The target is a UspA domain-containing protein, and the design is a minibinder.

Target sequence: MRSAAESPCMPRVLVPIDGSPQAETAINHALTEFDDATITVLNVIDPIEAGYTSQAAVPGYSEEWFEQSKAAAEELFADAQEAADEYDTTLETATEVGRPSRTIVSYAEENDIDKIVMGSHGRSGVTRILLGSVAENVVRRSPIPVTIVR

Starting binder sequence: MSEKERENMIKTAYNAIDLLKEKGYDVSNLKVLSGELEAKKGNRVFYSYIVEIDGEKYELLAVVNEKDGKMLLMLFNKDKVKFIAAKESELKNQ

Predicted structure:
């Protein structure tokens, strides 16, 4: 743990993204509030989510599906970088496979992240509920500060 | 978790480890980092396992249809973010 007396190190900020408006808001919040930080945008590929939507089981989980999911993440990263360019900031990017909340927390622990900034809801979130399930679980389990944006 | 769910979780874990062996992994030093019943939808139950072999992490997913005992196993390298394999299998009554 770093003390305040040793604070010349740039903070490391993690921003999970999924293409939702709230994820876009989280990116912009991180860019305005942490202009001297290393910002990593993270996309989590969730194969169980894909299994919920498929009625035909096995072919939907092919290597092609996974590679398409990775390509979709790269499109999200490109969009985020366009926003960051307005702040002369180069984002770091990461793609992970697994359940979103658990993966976000483990990524933060394993990569010395100082703060998580994330949207209150994802792509399928219901705006009448204060927090979507991923955000709620990250807040409950994170060992580091979490900022939720609306 | 019920006794039946625990038995199925163990059986699916063994099937998932067998998939690792079929793909050429040396499982003698395998460490199980987590095992979870992640979800249920209709007759399907979703299990996940995170394992470590020689410092690399893998995620094994199993989708089990409780009506007929058929399952889909999937294997990913988590550290390299790579799809490794998928295989159809069946739960065996032991």
């Amino acid at each position: 743990m770093r003390s305040a007396a040793e604070s010349p190190c740039m903070p490391r900020v993690l921003v999970p993204i999924d293409g939702s408006p709230q994820a876009e808001t989280a990116i912009n919040h991180a860019l305005t509030e942490f202009d001297d930080a290393t910002i990593t945008v993270l996309n989590v590929i969730d194969p169980i989510e894909a299994g919920y939507t498929s009625q035909a089981a096995v072919p939907g989980y092919s290597e092609e599906w996974f590679e398409q999911s990775k390509a979709a993440a790269e499109e999200l990263f490109a969009d985020a970088q366009e926003a960051a360019d307005e702040y002369d900031t180069t984002l770091e990017t990461a793609t992970e496979v697994g359940r979103p909340s658990r993966t976000i927390v483990s990524y933060a622990e394993e990569n010395d992240i100082d703060k998580i900034v994330m949207g209150s809801h994802g792509r399928s979130g219901v705006t009448r509920i204060l927090l979507g399930s991923v955000a709620e679980n990250v807040v409950r389990r994170s060992p580091i500060p979490v900022t939720i944006v609306r | 978790m019920s006794e039946k769910e625990r038995e199925n979780m163990i059986k699916t874990a063994y099937n998932a480890i067998d998939l690792l062996k079929e793909k050429g992994y040396d499982v003698s030093n395998l460490k199980v980092l987590s095992g979870e019943l992640e979800a249920k939808k209709g007759n399907r139950v979703f299990y996940s396992y995170i394992v470590e072999i020689d410092g690399e992490k893998y995620e094994l997913l199993a989708v089990v249809n409780e009506k007929d005992g058929k399952m889909l196993l999937m294997l990913f390298n988590k550290d390299k973010v790579k799809f490794i394999a998928a295989k159809e299998s069946e739960l065996k009554n032991q």

All structures and binding effects described here are computed predictions, and none is a laboratory measurement.

## Mutant 1: E38T and R44L

Q: Binder Glu38 forms salt bridges with the target's Arg99 and Arg102, and binder Arg44 hydrogen-bonds to the backbone of target Gly51. What happens when E38T and R44L remove both charges?

A: The mutant scores far below the starting design, which remains the baseline. No reliable binding pose emerges. Losing these polar links is a plausible cause, though either change could be responsible.

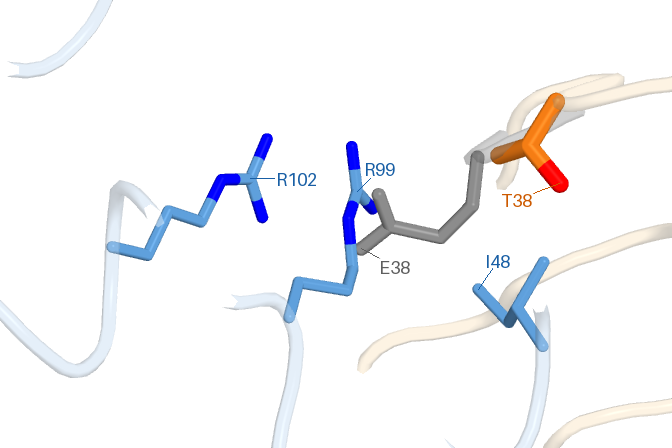
E38T near target Ile48, Arg99 and Arg102, with the old side chain gray, the new one orange and target residues blue. These views use one predicted model apiece and draw its polar contacts as dashes; a bond that most other predictions lack is treated as absent in the text.

## Mutant 2: E38M and L61V

Q: Besides its salt bridges, binder Glu38 rests against target Ile48 and Arg99, while binder Leu61 touches target Pro47 and Ile48. How do E38M and L61V fare?

A: The pair ranks better and becomes the baseline. Met38 keeps the packing, and the smaller Val61 stays against Pro47. Binder Glu36 now pairs with target Arg99 and Arg102, which may make up for the lost charge.

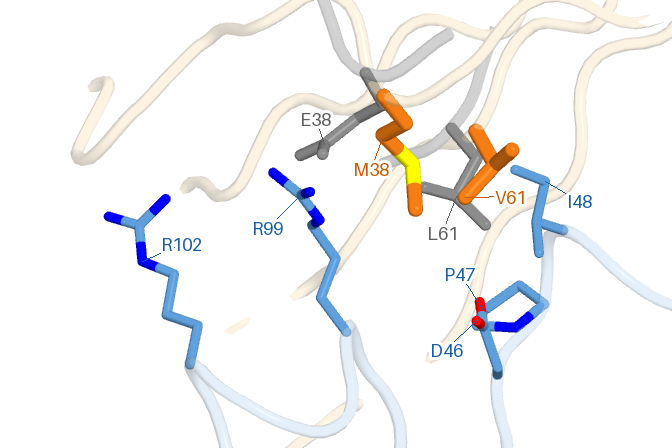
E38M and L61V with target Pro47, Ile48, Arg99 and Arg102.

## Mutant 3: E59I

Q: Binder Glu59 only grazes the target's Pro47, Val97 and Gly98. What does E59I do?

A: It is predicted to be advantageous and is carried forward. Ile59 packs against Val97, and binder Lys78 gains a salt bridge to target Glu96. This nonpolar patch probably suits a hydrocarbon better than a carboxylate, which is costly to shield from water.

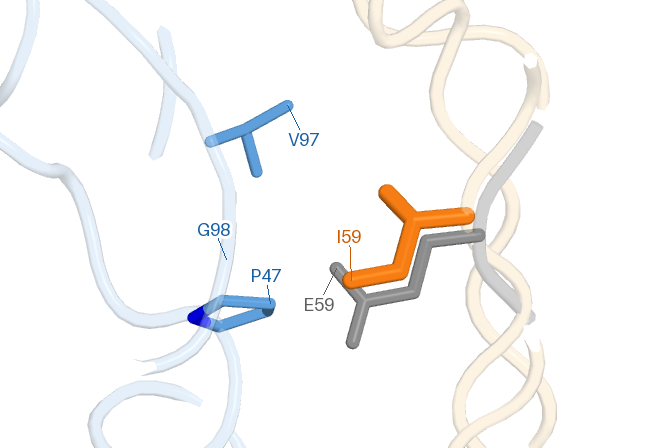
E59I beside target Pro47, Val97 and Gly98.

## Mutant 4: R44Y

Q: Binder Arg44 now hydrogen-bonds to the backbone of target Gly51 and Tyr52 and leans on Tyr52. How does R44Y compare?

A: It is a poorer predicted binder and is set aside. Tyr44 merely brushes target Gln55. A rigid ring seems less able than a long, flexible donor to reach those backbone oxygens.

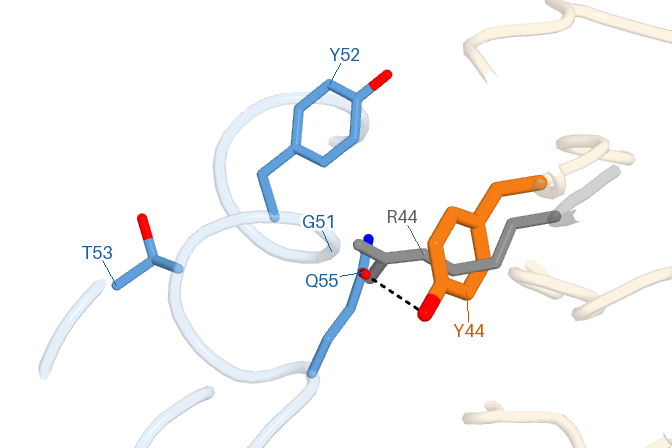
R44Y near target Gly51, Tyr52 and Gln55.

## Mutant 5: I59L

Q: Binder Ile59 sits against target Val97. Does moving its branch point with I59L matter?

A: The change is predicted to be tolerated, ranking about level, so Ile59 stays. Leu59 also packs against Val97, although binder Arg44 loses its hydrogen bond to target Tyr52. Nonpolar character appears to matter more here than exact shape.

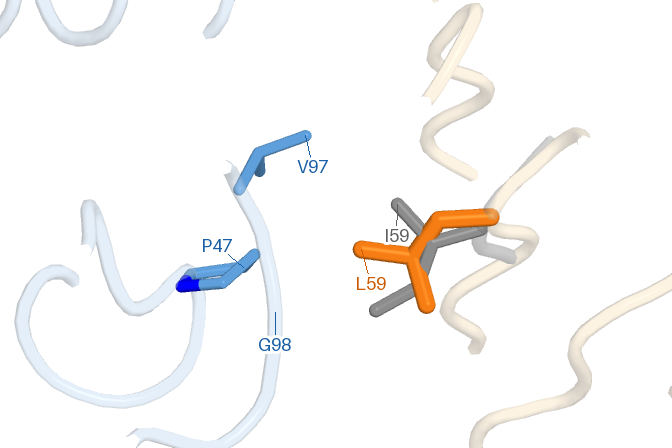
I59L beside target Pro47, Val97 and Gly98.

## Mutant 6: S34T

Q: Binder Ser34, on the first strand, has no lasting contact with the target. What follows from adding a methyl group with S34T?

A: The mutant ranks worse, and Ser34 is kept. Thr34 makes no steady contact either. Farther away, binder Leu72 moves from target Ala56 to Ala57 and Pro59, but the contacts do not explain the decline.

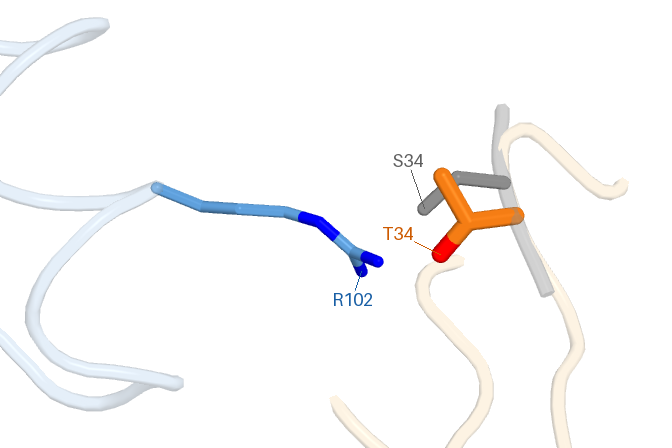
S34T with target Arg102.

## Mutant 7: M38E and K40R

Q: Binder Met38 lies against target Ile48 and Arg99, and binder Lys40 has no steady partner on the target. What comes of M38E with K40R?

A: This mutant scores above the baseline and replaces it. Glu38 keeps the packing and restores the salt bridges to Arg99 and Arg102, while Arg40 finds no regular partner. Charge pairing is an attractive explanation, but neither change is tried alone.

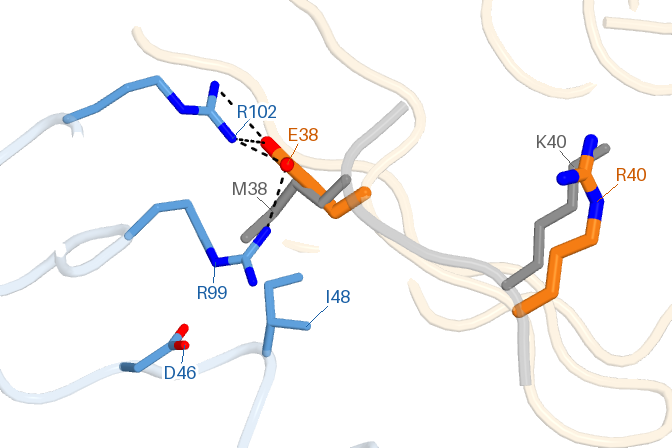
M38E and K40R with target Ile48, Arg99 and Arg102.

## Mutant 8: R44K and F83M

Q: Binder Arg44 hydrogen-bonds to the backbone of target Gly51, and binder Phe83 lies against Ser62, Glu63 and Phe66 on a target helix. What is the effect of R44K and F83M?

A: Together they are predicted to be tolerated, with no clear gain, so the baseline stands. Lys44 keeps the hydrogen bond, and Met83 touches the same helix residues. Each seems to preserve the useful property: a long donor at 44 and nonpolar bulk at 83.

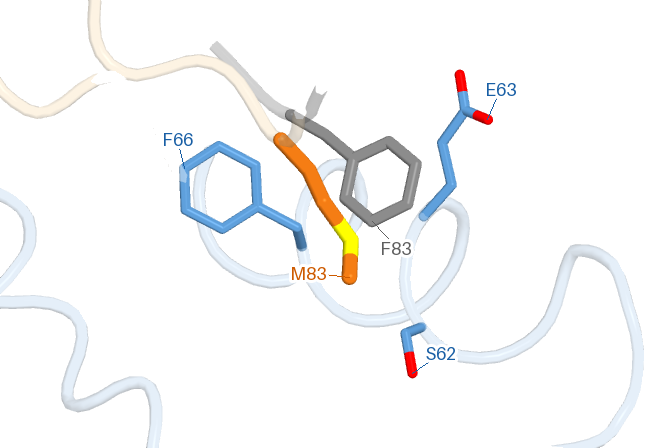
F83M against target Ser62, Glu63 and Phe66.

## Mutant 9: E38K and V81I

Q: Binder Glu38 pairs with target Arg99 and Arg102. Binder Val81 touches target Phe66 and Thr95, and its backbone hydrogen-bonds to target Lys70. Where do E38K and V81I leave the design?

A: They leave it far below the baseline and are dropped. The complex cannot be modelled with confidence. Lysine facing arginines should be repelled, and the larger Ile81 might crowd its neighbours, but the two effects cannot be separated.

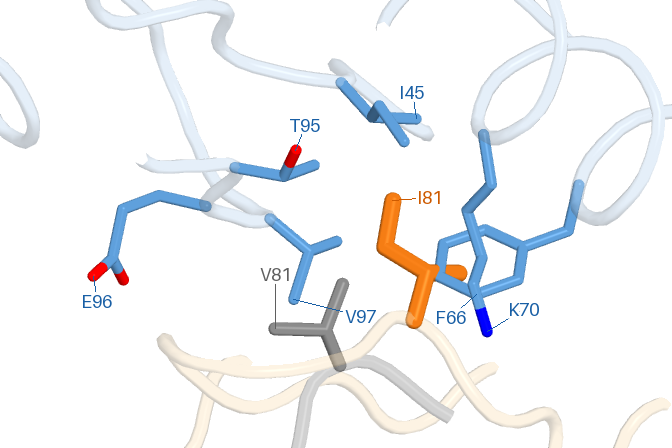
V81I laid onto the earlier design's pose, near target Phe66, Lys70, Thr95 and Val97.

## Mutant 10: K41S and F83L

Q: Binder Lys41 packs against target Tyr52 and hydrogen-bonds to its backbone, while binder Phe83 covers target Ser62, Glu63 and Phe66. How do K41S and F83L rank?

A: They rank worse, so neither is kept. Ser41 loses touch with the target, whereas Leu83 retains the helix contacts. This points toward the shortened residue 41, although leucine's smaller surface may also contribute.

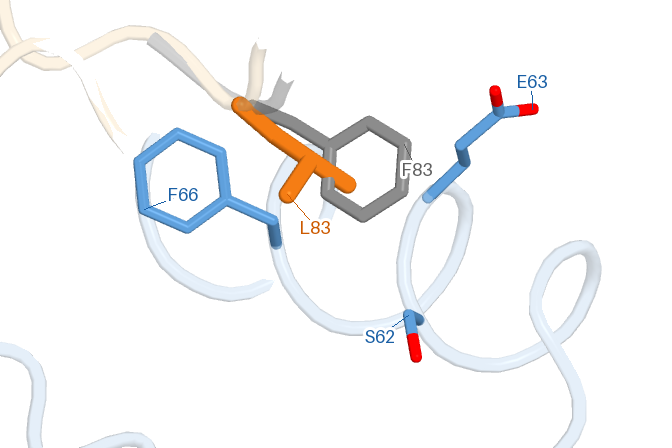
F83L against target Ser62, Glu63 and Phe66.

## Mutant 11: M74L

Q: Binder Met74 touches target Ser62. What happens when M74L puts a shorter, branched side chain there?

A: The result is a better predicted binder, which becomes the baseline. Leu74 packs against target Ala50 instead. Binder Ile59 gains contact with target Pro47, and binder Arg44 regains its hydrogen bond to target Tyr52, though some packing is lost elsewhere. Leucine may let the binder's sheet settle more snugly.

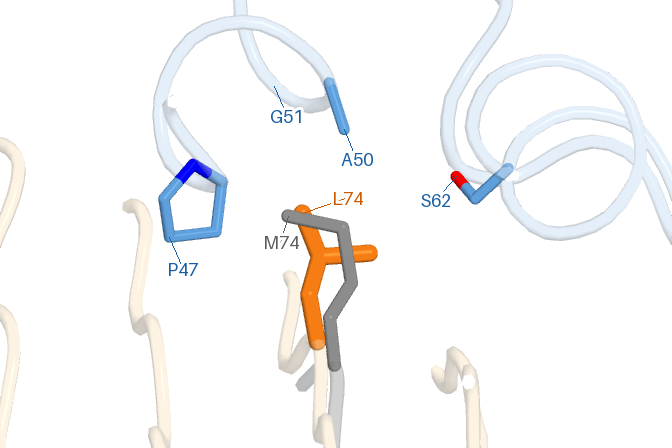
M74L among target Pro47, Ala50, Gly51 and Ser62.

## Mutant 12: E38I and F46N

Q: Binder Glu38 forms salt bridges with target Arg99 and Arg102, and binder Phe46 lies over target Gly51 and Tyr52. How does the design respond to E38I and F46N?

A: The pair is predicted to be highly damaging and is discarded. The binder shifts, with Ile38 merely packing against Arg99 and Asn46 touching target Ile48. Binder Lys41 and Arg44 also lose their links to Tyr52. Removing both the charge and the ring probably loosens this side of the interface.

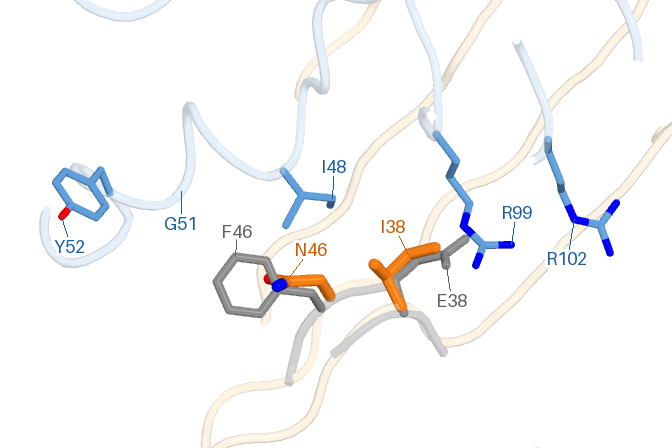
E38I and F46N with target Ile48, Gly51, Tyr52, Arg99 and Arg102.

## Mutant 13: F46H and F76I

Q: Binder Phe46 covers target Gly51 and Tyr52, and binder Phe76 contacts target Pro47 and Phe66. What do F46H and F76I bring?

A: The mutant ranks far worse, leaving the baseline unchanged. It has no dependable pose. Histidine is more polar than phenylalanine and isoleucine lacks its flat face, so either could weaken the nonpolar packing.

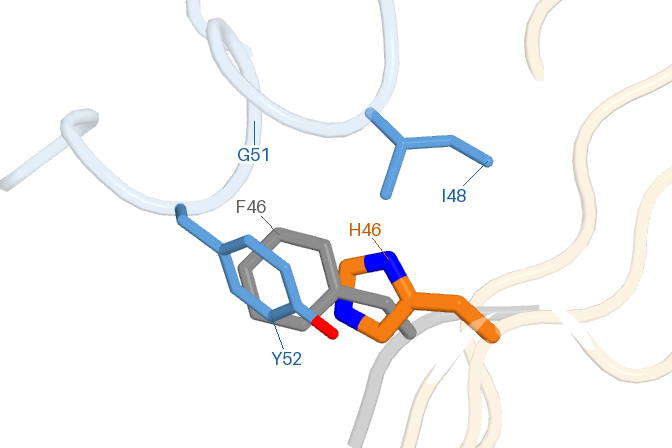
F46H near target Ile48, Gly51 and Tyr52.

## Mutant 14: K41D and F83P

Q: Binder Lys41 rests on target Tyr52, and binder Phe83 reaches from a strand to target Ser62, Glu63 and Phe66. What is predicted for K41D with F83P?

A: It is a much poorer predicted binder and is not adopted. Its placement on the target is uncertain. Aspartate lacks lysine's long hydrocarbon stem, and proline removes both the aromatic ring and a backbone NH that strands use for pairing. Either could account for the result.

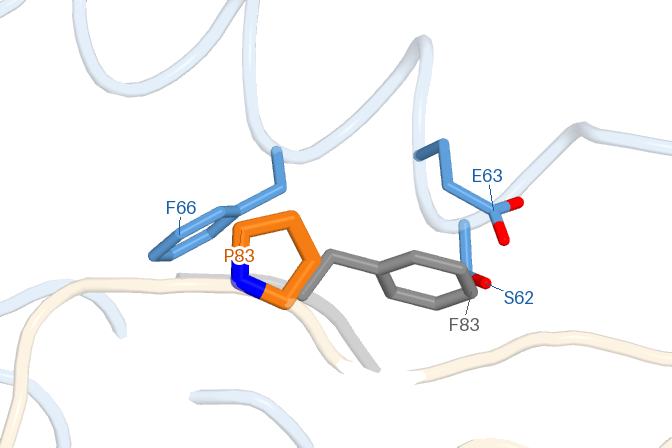
F83P near target Ser62, Glu63 and Phe66.

## Mutant 15: K57L and F83S

Q: Binder Lys57 by now only skims target Glu110, while binder Phe83 still meets target Ser62, Glu63 and Phe66. How do K57L and F83S compare with the baseline?

A: They score far below it and are left behind. Leu57 has no steady contact, Ser83 reaches only Ser62, and binder Val81 loses its backbone hydrogen bond to target Lys70. Since Lys57 makes so little contact, lost bulk at 83 is the likelier cause, though it is not isolated.

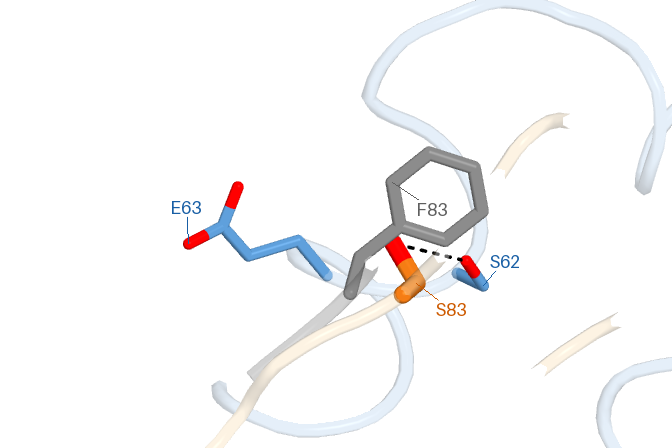
F83S near target Ser62 and Glu63, with the old binder laid onto the new pose.

## Mutant 16: A86L

Q: Binder Ala86 makes glancing contact with target Ala56 and Ser62. What does the larger side chain of A86L do?

A: It is predicted to be very damaging, so Ala86 stays. No convincing pose is found. The space is probably too tight for leucine, a reminder that light contact need not mean spare room.

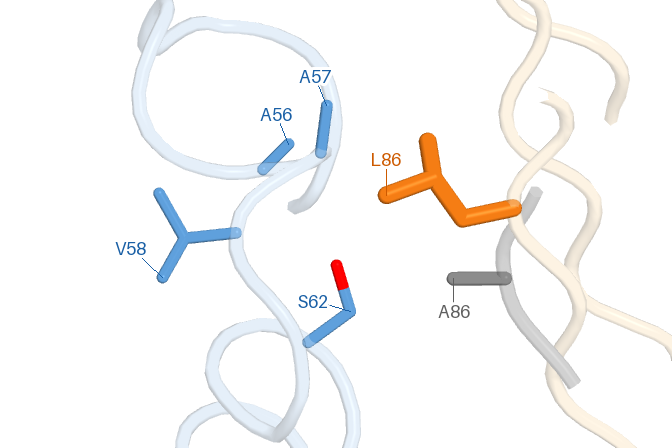
A86L laid onto the earlier design's pose, near target Ala56, Ala57, Val58 and Ser62.

## Mutant 17: V61L

Q: Binder Val61 packs against target Pro47 and Ile48. What happens when V61L brings back the starting residue?

A: The mutant ranks worse, and valine is retained. Leu61 touches the same residues, but contacts rearrange around it: among the losses, binder Ile59 leaves target Pro47 and binder Arg44 no longer hydrogen-bonds to target Tyr52. The extra carbon may prop the surfaces apart, which suggests that L61V helps in mutant 2.

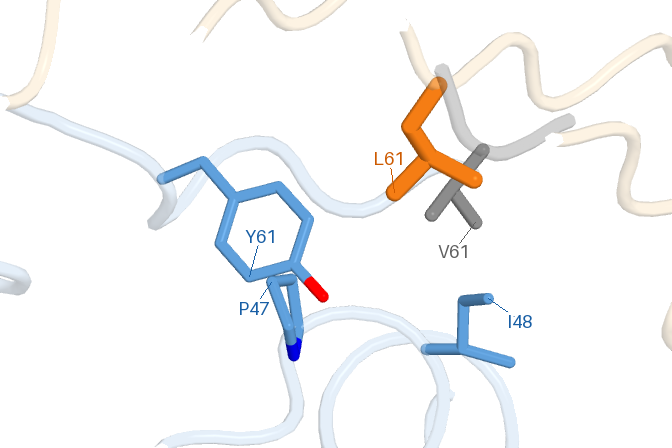
V61L with target Pro47, Ile48 and Tyr61.

## Mutant 18: F46L

Q: Binder Phe46 lies across target Gly51 and Tyr52. How does F46L, nonpolar but without a ring, perform?

A: It scores far below the baseline and is not kept. Leu46 touches target Ile48 and Tyr52 but leaves Gly51, and binder Arg44 loses its hydrogen bond to Tyr52. Glycine has no side chain, so a broad, flat ring probably covers its exposed backbone better than leucine can.

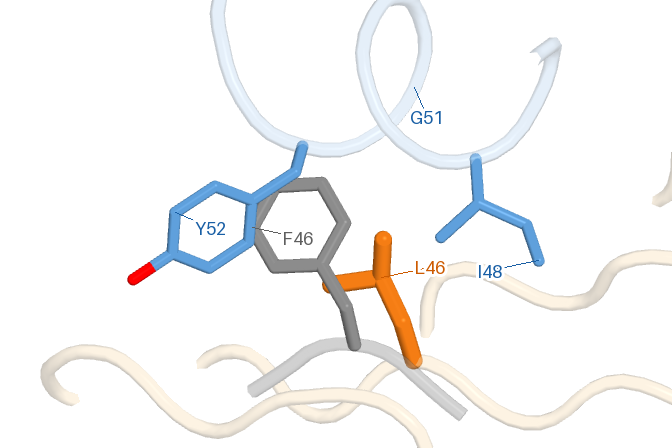
F46L near target Ile48, Gly51 and Tyr52.

## The final design and what the predictions favor

The best design is mutant 11, a far better predicted binder than the start, with a confidently modelled interface. It carries K40R, E59I, L61V and M74L, with Glu38 restored.

Final binder sequence: MSEKERENMIKTAYNAIDLLKEKGYDVSNLKVLSGELEARKGNRVFYSYIVEIDGEKYILVAVVNEKDGKMLLLLFNKDKVKFIAAKESELKNQ

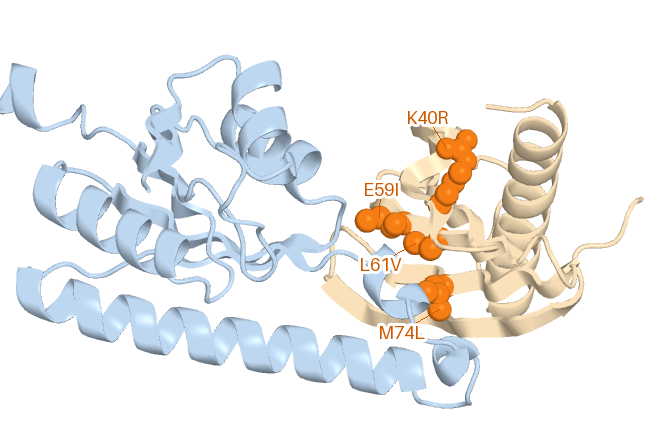
The whole final complex, with the target pale blue, the binder pale orange and side chains that differ from the start as orange spheres.

The predictions favor a binder sheet that presents closely fitted nonpolar side chains. Binder Phe46 covers target Gly51 and Tyr52, and binder Phe76 meets target Pro47 and Phe66. Binder position 59 suits isoleucine or leucine against target Val97, position 61 suits valine against target Pro47 and Ile48, and position 74 suits leucine against target Ala50. Binder position 83 appears to need bulk, such as phenylalanine or methionine, against the target helix bearing Phe66.

Around this core, the predictions favor an acidic binder residue facing target Arg99 and Arg102, arginine or lysine at binder position 44 for the backbone of target Gly51, and binder Lys41 against target Tyr52. Binder Lys78 and Val81 add hydrogen bonds to target Val97 and Lys70, respectively.

In the binder, the predictions argue against replacing the ring at 46, enlarging 61 or 86, and placing tyrosine at 44 or threonine at 34. With less certainty, because the changes come in pairs, they also disfavor positive charge at 38, short side chains at 41, isoleucine at 76, and serine or proline at 83.